# Designing a minibinder against HigA

The target is the bacterial protein HigA.

Target sequence: MARPAIHPGEILADELNELGISASELARSLHIPTNRITQILKGQRGITADTALRLGRWFGTGAELWLNLQKTYELRLAQELAGEEIKKTIQPRSSINNQPLVQV

Starting binder sequence: MKEEIKELKEEIEWTKRILKVLKKSLRKFERKYGGENSPDVQNIFNFYISAITYAQRRLDNLEKELEQ

Predicted starting complex, target first:
């Protein structure tokens, strides 16, 4: 895969840009330090459960969605780093999944 | 009571704005990644679809409250 993993901060940044809301405005609304938001937007910090709860309440979308973005990022990054080794060294225990795993 | 109706109308307008922004973001994401069938792109499509569905349900509920 040629493209980088999509950090959840990229999604948050797009939404803030469409809303015209700055990182400092969001941080104030969420009652957290501004640097936590800016680090997320830069891809330097993940979305924790605490941050996801605050985002879900503020956006009105629920928290789980934000955690799913973080999970997706972490899984994609781990696949890039160790996916071939894992596929090579670990076989599925169950015969129900006889087809090869779909390559990323 | 008059303040509660004003707050309800403001929340309806905010929810409409969130819904509009999410739909726009989904279209942008679709244009950029719509041909890609990778698990991480699929999960982000699911993020937008779920967020839109949630916001639409919230909007419907708020509008029902206003009618009462």
């Amino acid at each position: 895969m040629a493209r980088p993993a999509i950090h959840p901060g990229e999604i948050l940044a797009d939404e803030l840009n469409e809303l015209g809301i700055s990182a400092s405005e969001l941080a104030r609304s969420l009652h957290i330090p501004t640097n936590r938001i800016t680090q997320i937007l830069k891809g330097q910090r993940g979305i924790t459960a605490d941050t996801a709860l605050r985002l879900g309440r503020w956006f009105g979308t629920g928290a789980e969605l934000w955690l799913n973005l973080q999970k997706t990022y972490e899984l994609r990054l781990a696949q890039e780093l160790a996916g071939e080794e894992i596929k090579k060294t670990i076989q599925p225990r169950s015969s129900i999944n006889n087809q090869p795993l779909v390559q990323v | 009571m008059k303040e509660e109706i004003k707050e309800l109308k403001e929340e309806i307008e905010w929810t409409k704005r969130i819904l509009k922004v999410l739909k726009k973001s989904l279209r942008k994401f679709e244009r950029k990644y719509g041909g890609e069938n990778s698990p991480d792109v699929q999960n982000i499509f699911n993020f937008y679809i779920s967020a839109i569905t949630y916001a639409q349900r919230r909007l419907d509920n708020l509008e029902k409250e206003l009618e009462q």

All structures and binding outcomes here are computed predictions, and none has been measured in an experiment.

## 1. R17K and A51S

Would you call R17K with A51S a gain or a loss for predicted binding? Seemingly neither, so the starting design remains the parent sequence.

In the binder's first helix, R17 rests against the target's L19 and hydrogen-bonds to its backbone. Lysine keeps the packing but loses the bond. In the second helix, A51 only grazes the target's L65, whereas serine sits against T61. The effects may be small, or they may cancel.

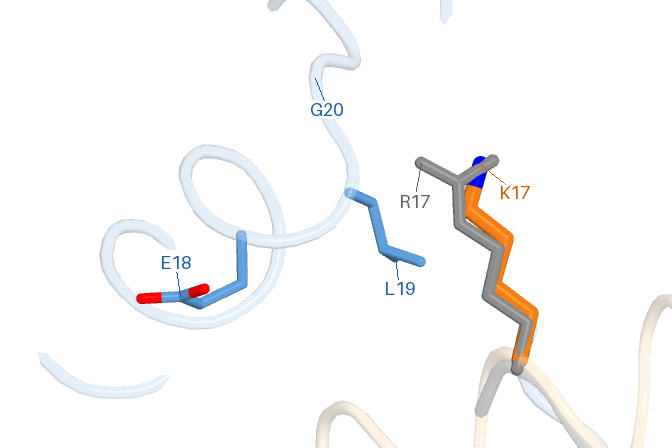
R17K beside the target's E18, L19 and G20, with the old side chain gray, the new one orange and target residues blue. In every panel, a dashed line is a polar contact in that particular model; the description keeps to bonds found in a majority of the models.

## 2. R17S and K28Y

Which is predicted to bind more strongly, the parent sequence or a candidate with R17S and K28Y? The parent sequence, which stays.

Serine is too short to keep hold of the target's L19. Farther along the first helix, K28 forms a salt bridge with the target's E18, while uncharged tyrosine finds no steady partner. Either loss could explain the result.

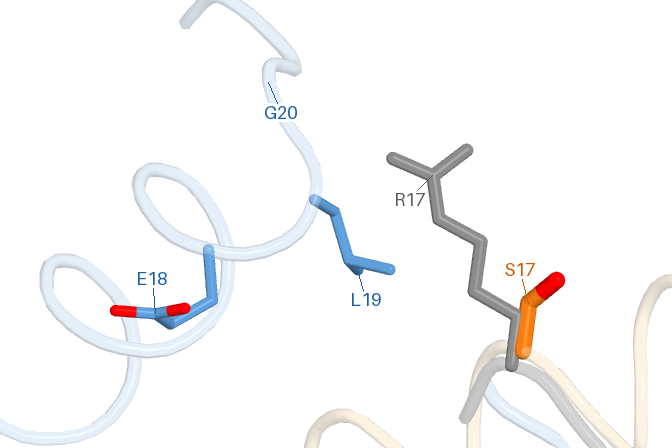
R17S near the target's E18, L19 and G20.

## 3. A51G

What happens to predicted binding if we go with A51G? It improves, and this candidate becomes the parent sequence.

Alanine brushes the target's L65, and glycine just brushes T61. The larger differences lie elsewhere: the binder's Y48 now packs against the target's E15, and its Y54 reaches G62, although some packing on the target's R3 and I6 is lost. Glycine usually destabilizes a helix, but removing the methyl group may let this one settle closer to the target.

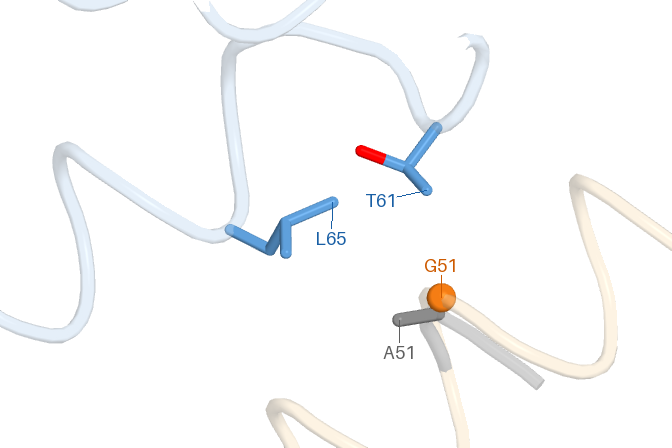
A51G beside the target's T61 and L65.

## 4. R58F

True or false: R58F weakens predicted binding. True, and the change is dropped.

The binder's R58, late in the second helix, makes only glancing contact with the target's G60, and phenylalanine makes no lasting contact. So small a difference hardly explains the outcome. Perhaps this exposed edge suits a charged side chain better than an oily ring.

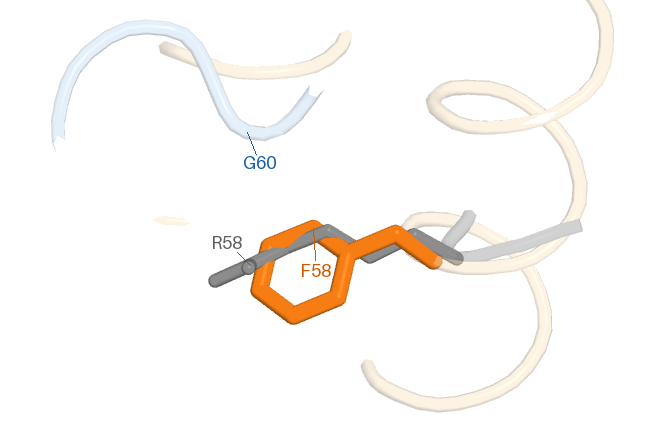
R58F near the target's G60.

## 5. N43D

Is N43D a gain or a loss for predicted binding, in your view? Seemingly a loss, so asparagine stays.

Early in the binder's second helix, N43 hydrogen-bonds to the target's T72 and to the backbone of N68. Aspartate keeps its hold on T72 but, lacking an amide to donate a hydrogen bond, loses N68. It also presses a negative charge against the target's helix, which may be the greater cost.

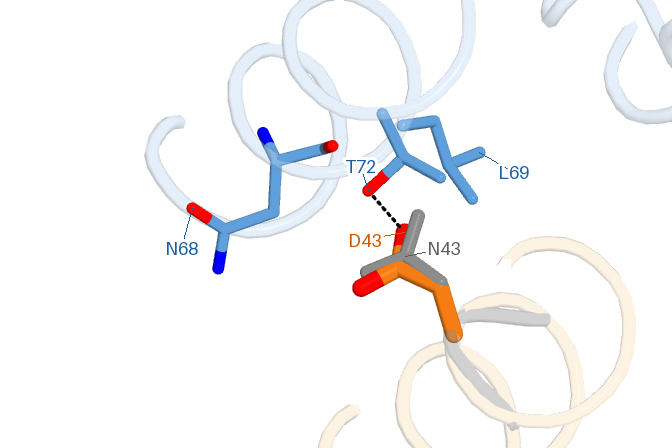
N43D beside the target's N68, L69 and T72.

## 6. V41E and F47Y

How does a candidate with V41E and F47Y rank against the parent sequence? The parent is predicted to bind far more strongly and is kept.

Binder position 41 only skims the target's R3, whether valine or glutamate. F47, however, nestles among the target's hydrophobic I11, L65, W66 and L69. Tyrosine loses W66 and hydrogen-bonds to the target's E15, while the binder's Y48 loses both its bond and its packing there. The added hydroxyl is the likelier culprit, though it is not tested alone.

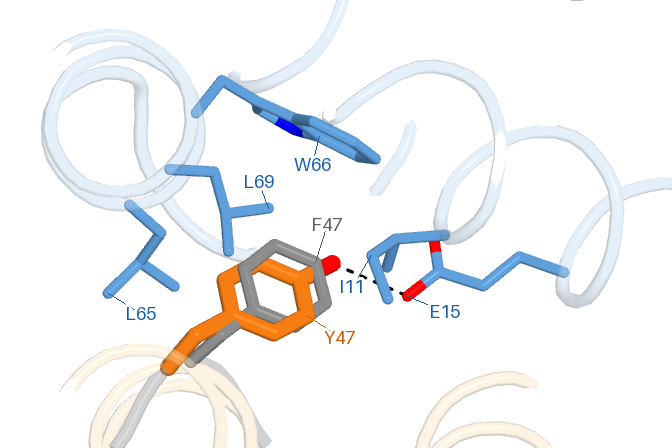
F47Y among the target's I11, E15, L65, W66 and L69.

## 7. W14Y and D40E

What do W14Y and D40E do to predicted binding? It gets weaker, and neither change is kept.

In the binder's first helix, W14 covers the target's L19 and W58. The smaller tyrosine keeps a hydrogen bond to the W58 backbone but loses that packing. In the second helix, E40 preserves the salt bridges from D40 to the target's R3 and R76 and adds contacts with I6, T72 and R76. Meanwhile, the binder's Y48 lets go of the target's E15. The added contacts apparently cannot offset the losses.

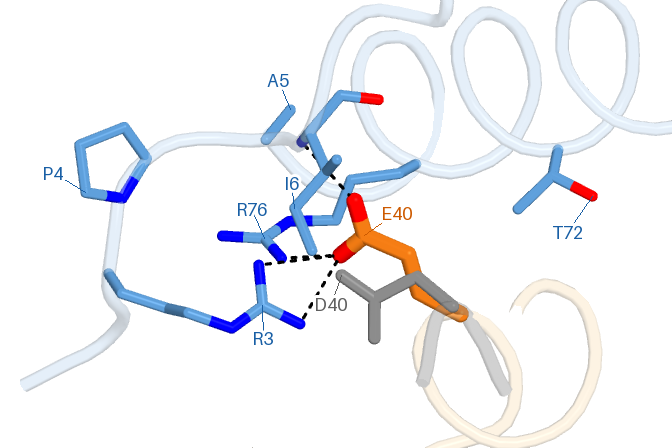
D40E among the target's R3, P4, A5, I6, T72 and R76.

## 8. Y54K

True or false: Y54K makes for a weaker binder in the prediction. False, it barely shifts, and the parent sequence stands.

The binder's Y54, in the second helix, lies across the target's loop of G60, T61 and G62. Lysine packs only on T61 but hydrogen-bonds to its backbone, and the binder's S50 gains contact with the target's L65. This looks like an even trade.

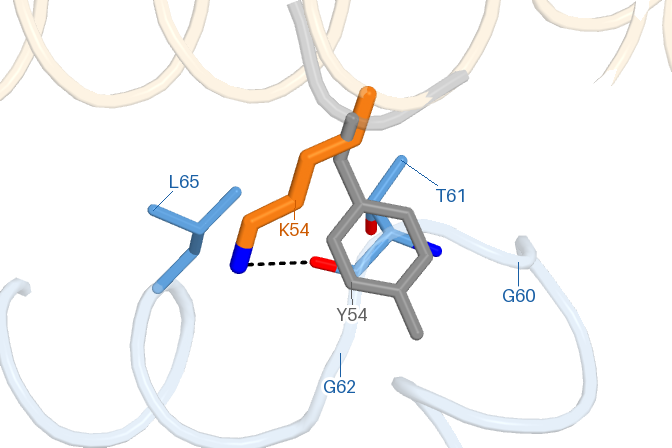
Y54K beside the target's G60, T61, G62 and L65.

## 9. I18E

Would you expect a gain or a loss in binding from I18E? The prediction is a large loss, so isoleucine stays.

The binder's I18, in the first helix, packs against the target's L19 and F59. Glutamate leaves L19 and scarcely reaches F59, and the binder's W14 and Y48 lose their hydrogen bonds to the target. A charge is probably costly on this oily patch, which offers nothing to replace the water around it.

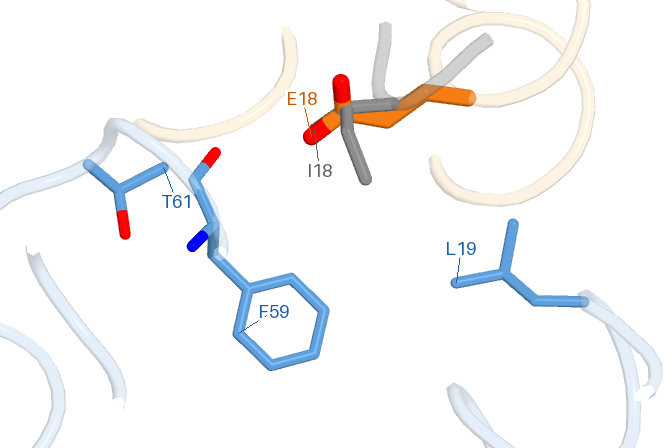
I18E beside the target's L19, F59 and T61.

## 10. N43M and I44Y

Which should bind more strongly, the parent sequence or a candidate with N43M and I44Y? The parent, by a wide predicted margin, and it stays.

Methionine gives up the hydrogen bonds of the binder's N43 and packs only on the target's T72. Next door, I44 fits against the target's I6 and I11. Tyrosine loses I11, hydrogen-bonds to the I6 backbone and spreads onto L69 and T72. The ring may be too bulky, but this pair alone cannot assign the blame.

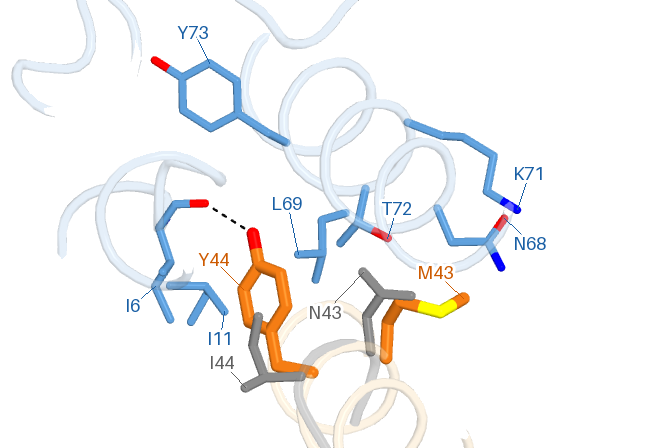
I44Y and N43M among the target's I6, I11, N68, L69, K71, T72 and Y73.

## 11. I44K and R58I

What happens to predicted binding with I44K and R58I? It falls sharply, and both changes are discarded.

The binder has no reliable placement on the target, so its new contacts cannot be read. Lysine would put a charge where I44 meets the target's hydrophobic I6 and I11, a plausible cause. Losing the binder's R58, at the edge by the target's G60, may also contribute.

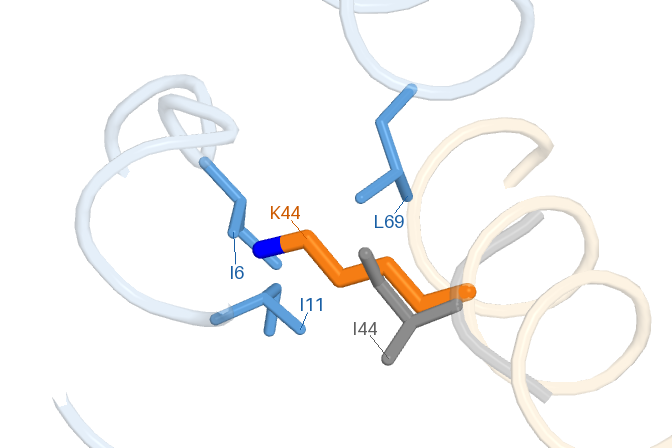
I44K, laid onto the parent's pose, beside the target's I6, I11 and L69.

## 12. I18M and F47K

True or false: I18M with F47K weakens predicted binding. True, and greatly, so the parent sequence holds.

Methionine at binder position 18 keeps the target's F59 but loses L19. Lysine at 47 retains only L65 from the phenylalanine's pocket and lies against the target's E64. The whole binder shifts, breaking its salt bridges from K28 to the target's E18 and from E36 to R3. A charge in place of the buried ring is the likelier cause.

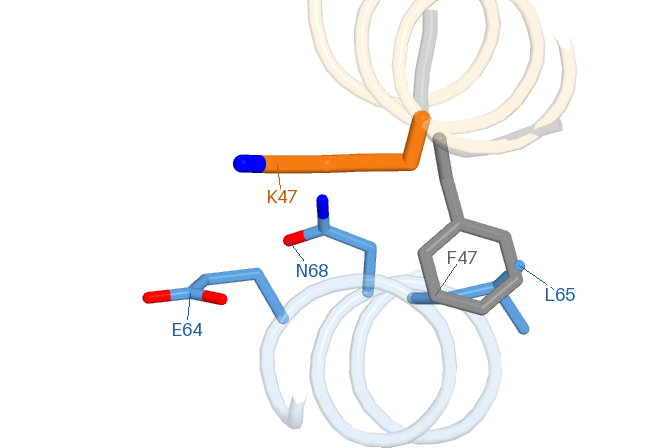
F47K beside the target's E64, L65 and N68, with the old binder laid onto the new pose.

## 13. V41G

Is V41G a gain or a loss for predicted binding? Seemingly a wash, and valine stays.

The binder's V41 only brushes the target's R3, and glycine gives up even that. This side chain appears to contribute little, which adds to the suspicion that F47Y hurts the sixth candidate.

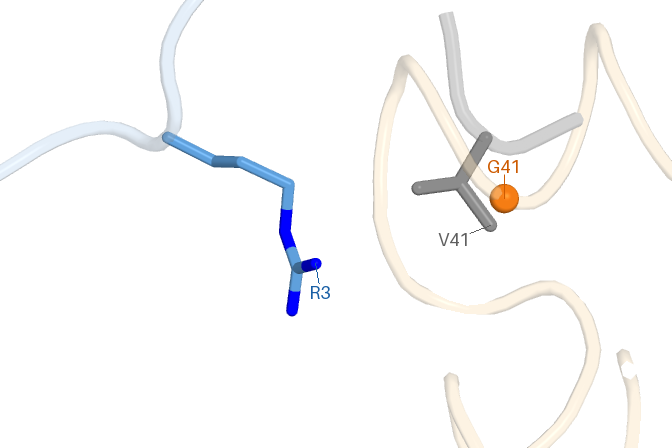
V41G near the target's R3.

## 14. G51L

How does G51L rank against the parent sequence? The parent is predicted to bind much more strongly, so glycine remains.

Leucine packs on the target's T61 and L65, where glycine hardly makes contact. Yet the binder's W14 loses its hydrogen bond to the target's W58, I44 leaves I11, and Y48 no longer packs on E15. Leucine probably acts as a wedge, so more contact at one position means a poorer fit overall.

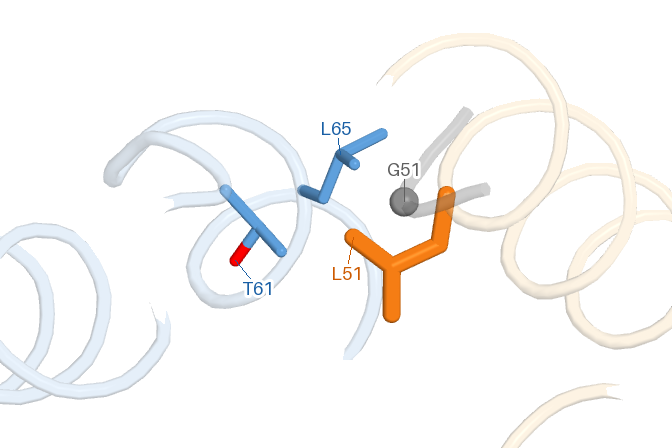
G51L beside the target's T61 and L65.

## 15. L22F and N43M

What happens to predicted binding if we combine L22F and N43M? It improves, and both changes enter the parent sequence.

In the binder's first helix, L22 only just reaches the target's E15 and T61. Phenylalanine packs against both and against F59, apparently filling spare room. M43 trades hydrogen bonds for packing along the target's N68, L69 and T72. Neither change can take sole credit, but methionine is evidently acceptable here, which points toward I44Y as the trouble in the tenth candidate.

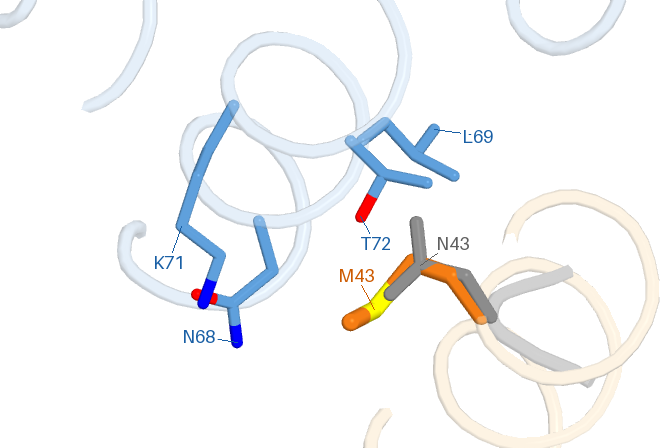
N43M beside the target's N68, L69, K71 and T72.

## 16. I18V and A55L

True or false: I18V with A55L weakens predicted binding. False, it hardly moves, and the parent sequence is retained.

Valine at binder position 18 keeps the target's F59 but loses L19. In the second helix, A55 grazes the target's G60, whereas leucine packs on G60 and T61, and the neighboring Y54 loses contact with G62. Small gains and losses may balance.

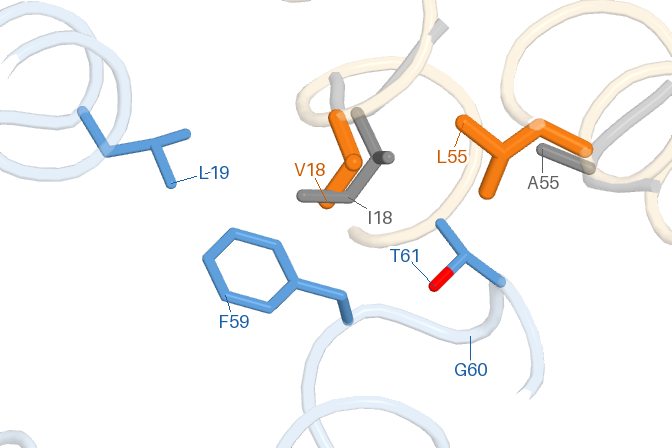
I18V and A55L beside the target's L19, F59, G60 and T61.

## What HigA wants from a binder

The best design carries L22F, N43M and A51G. It is predicted to bind far better than the starting design, with a confidently modelled interface.

Final sequence: MKEEIKELKEEIEWTKRILKVFKKSLRKFERKYGGENSPDVQMIFNFYISGITYAQRRLDNLEKELEQ

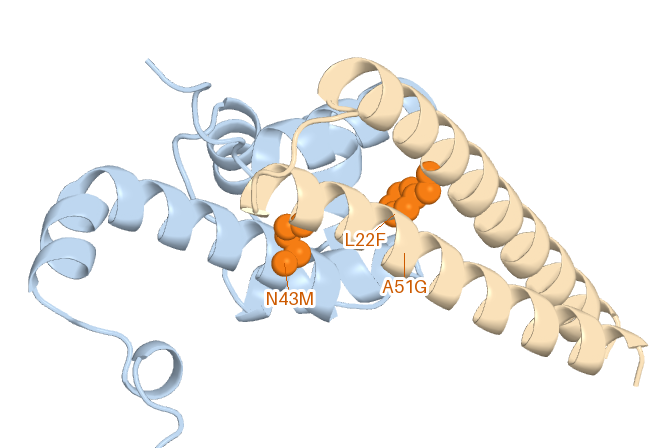
The final complex, with the target pale blue, the binder pale orange and side chains that differ from the start as orange spheres.

The predictions favor a hydrophobic center. On the binder's second helix, that means phenylalanine at 47 against the target's I11, L65, W66 and L69, and isoleucine at 44 against I6 and I11. On the first helix, it means tryptophan at 14 and a branched aliphatic residue at 18, covering the target's L19, W58 and F59. F22 and M43, favored as a pair, extend this packing. Position 51 does best with glycine, probably because space is tight.

Around that center, the favored design keeps complementary polar groups. The binder's E36 pairs with the target's R3, D40 with R3 and R76, and K24 with E18. Its S25 and Y48 hydrogen-bond to the target's E15, and its R17 to the L19 backbone. Binder positions 41 and 54 appear more forgiving.

The predictions argue against bulk at binder position 51, a charge at 18, aspartate at 43 and phenylalanine at 58. From paired changes, and so less certainly, they also disfavor lysine or tyrosine at 44 and 47.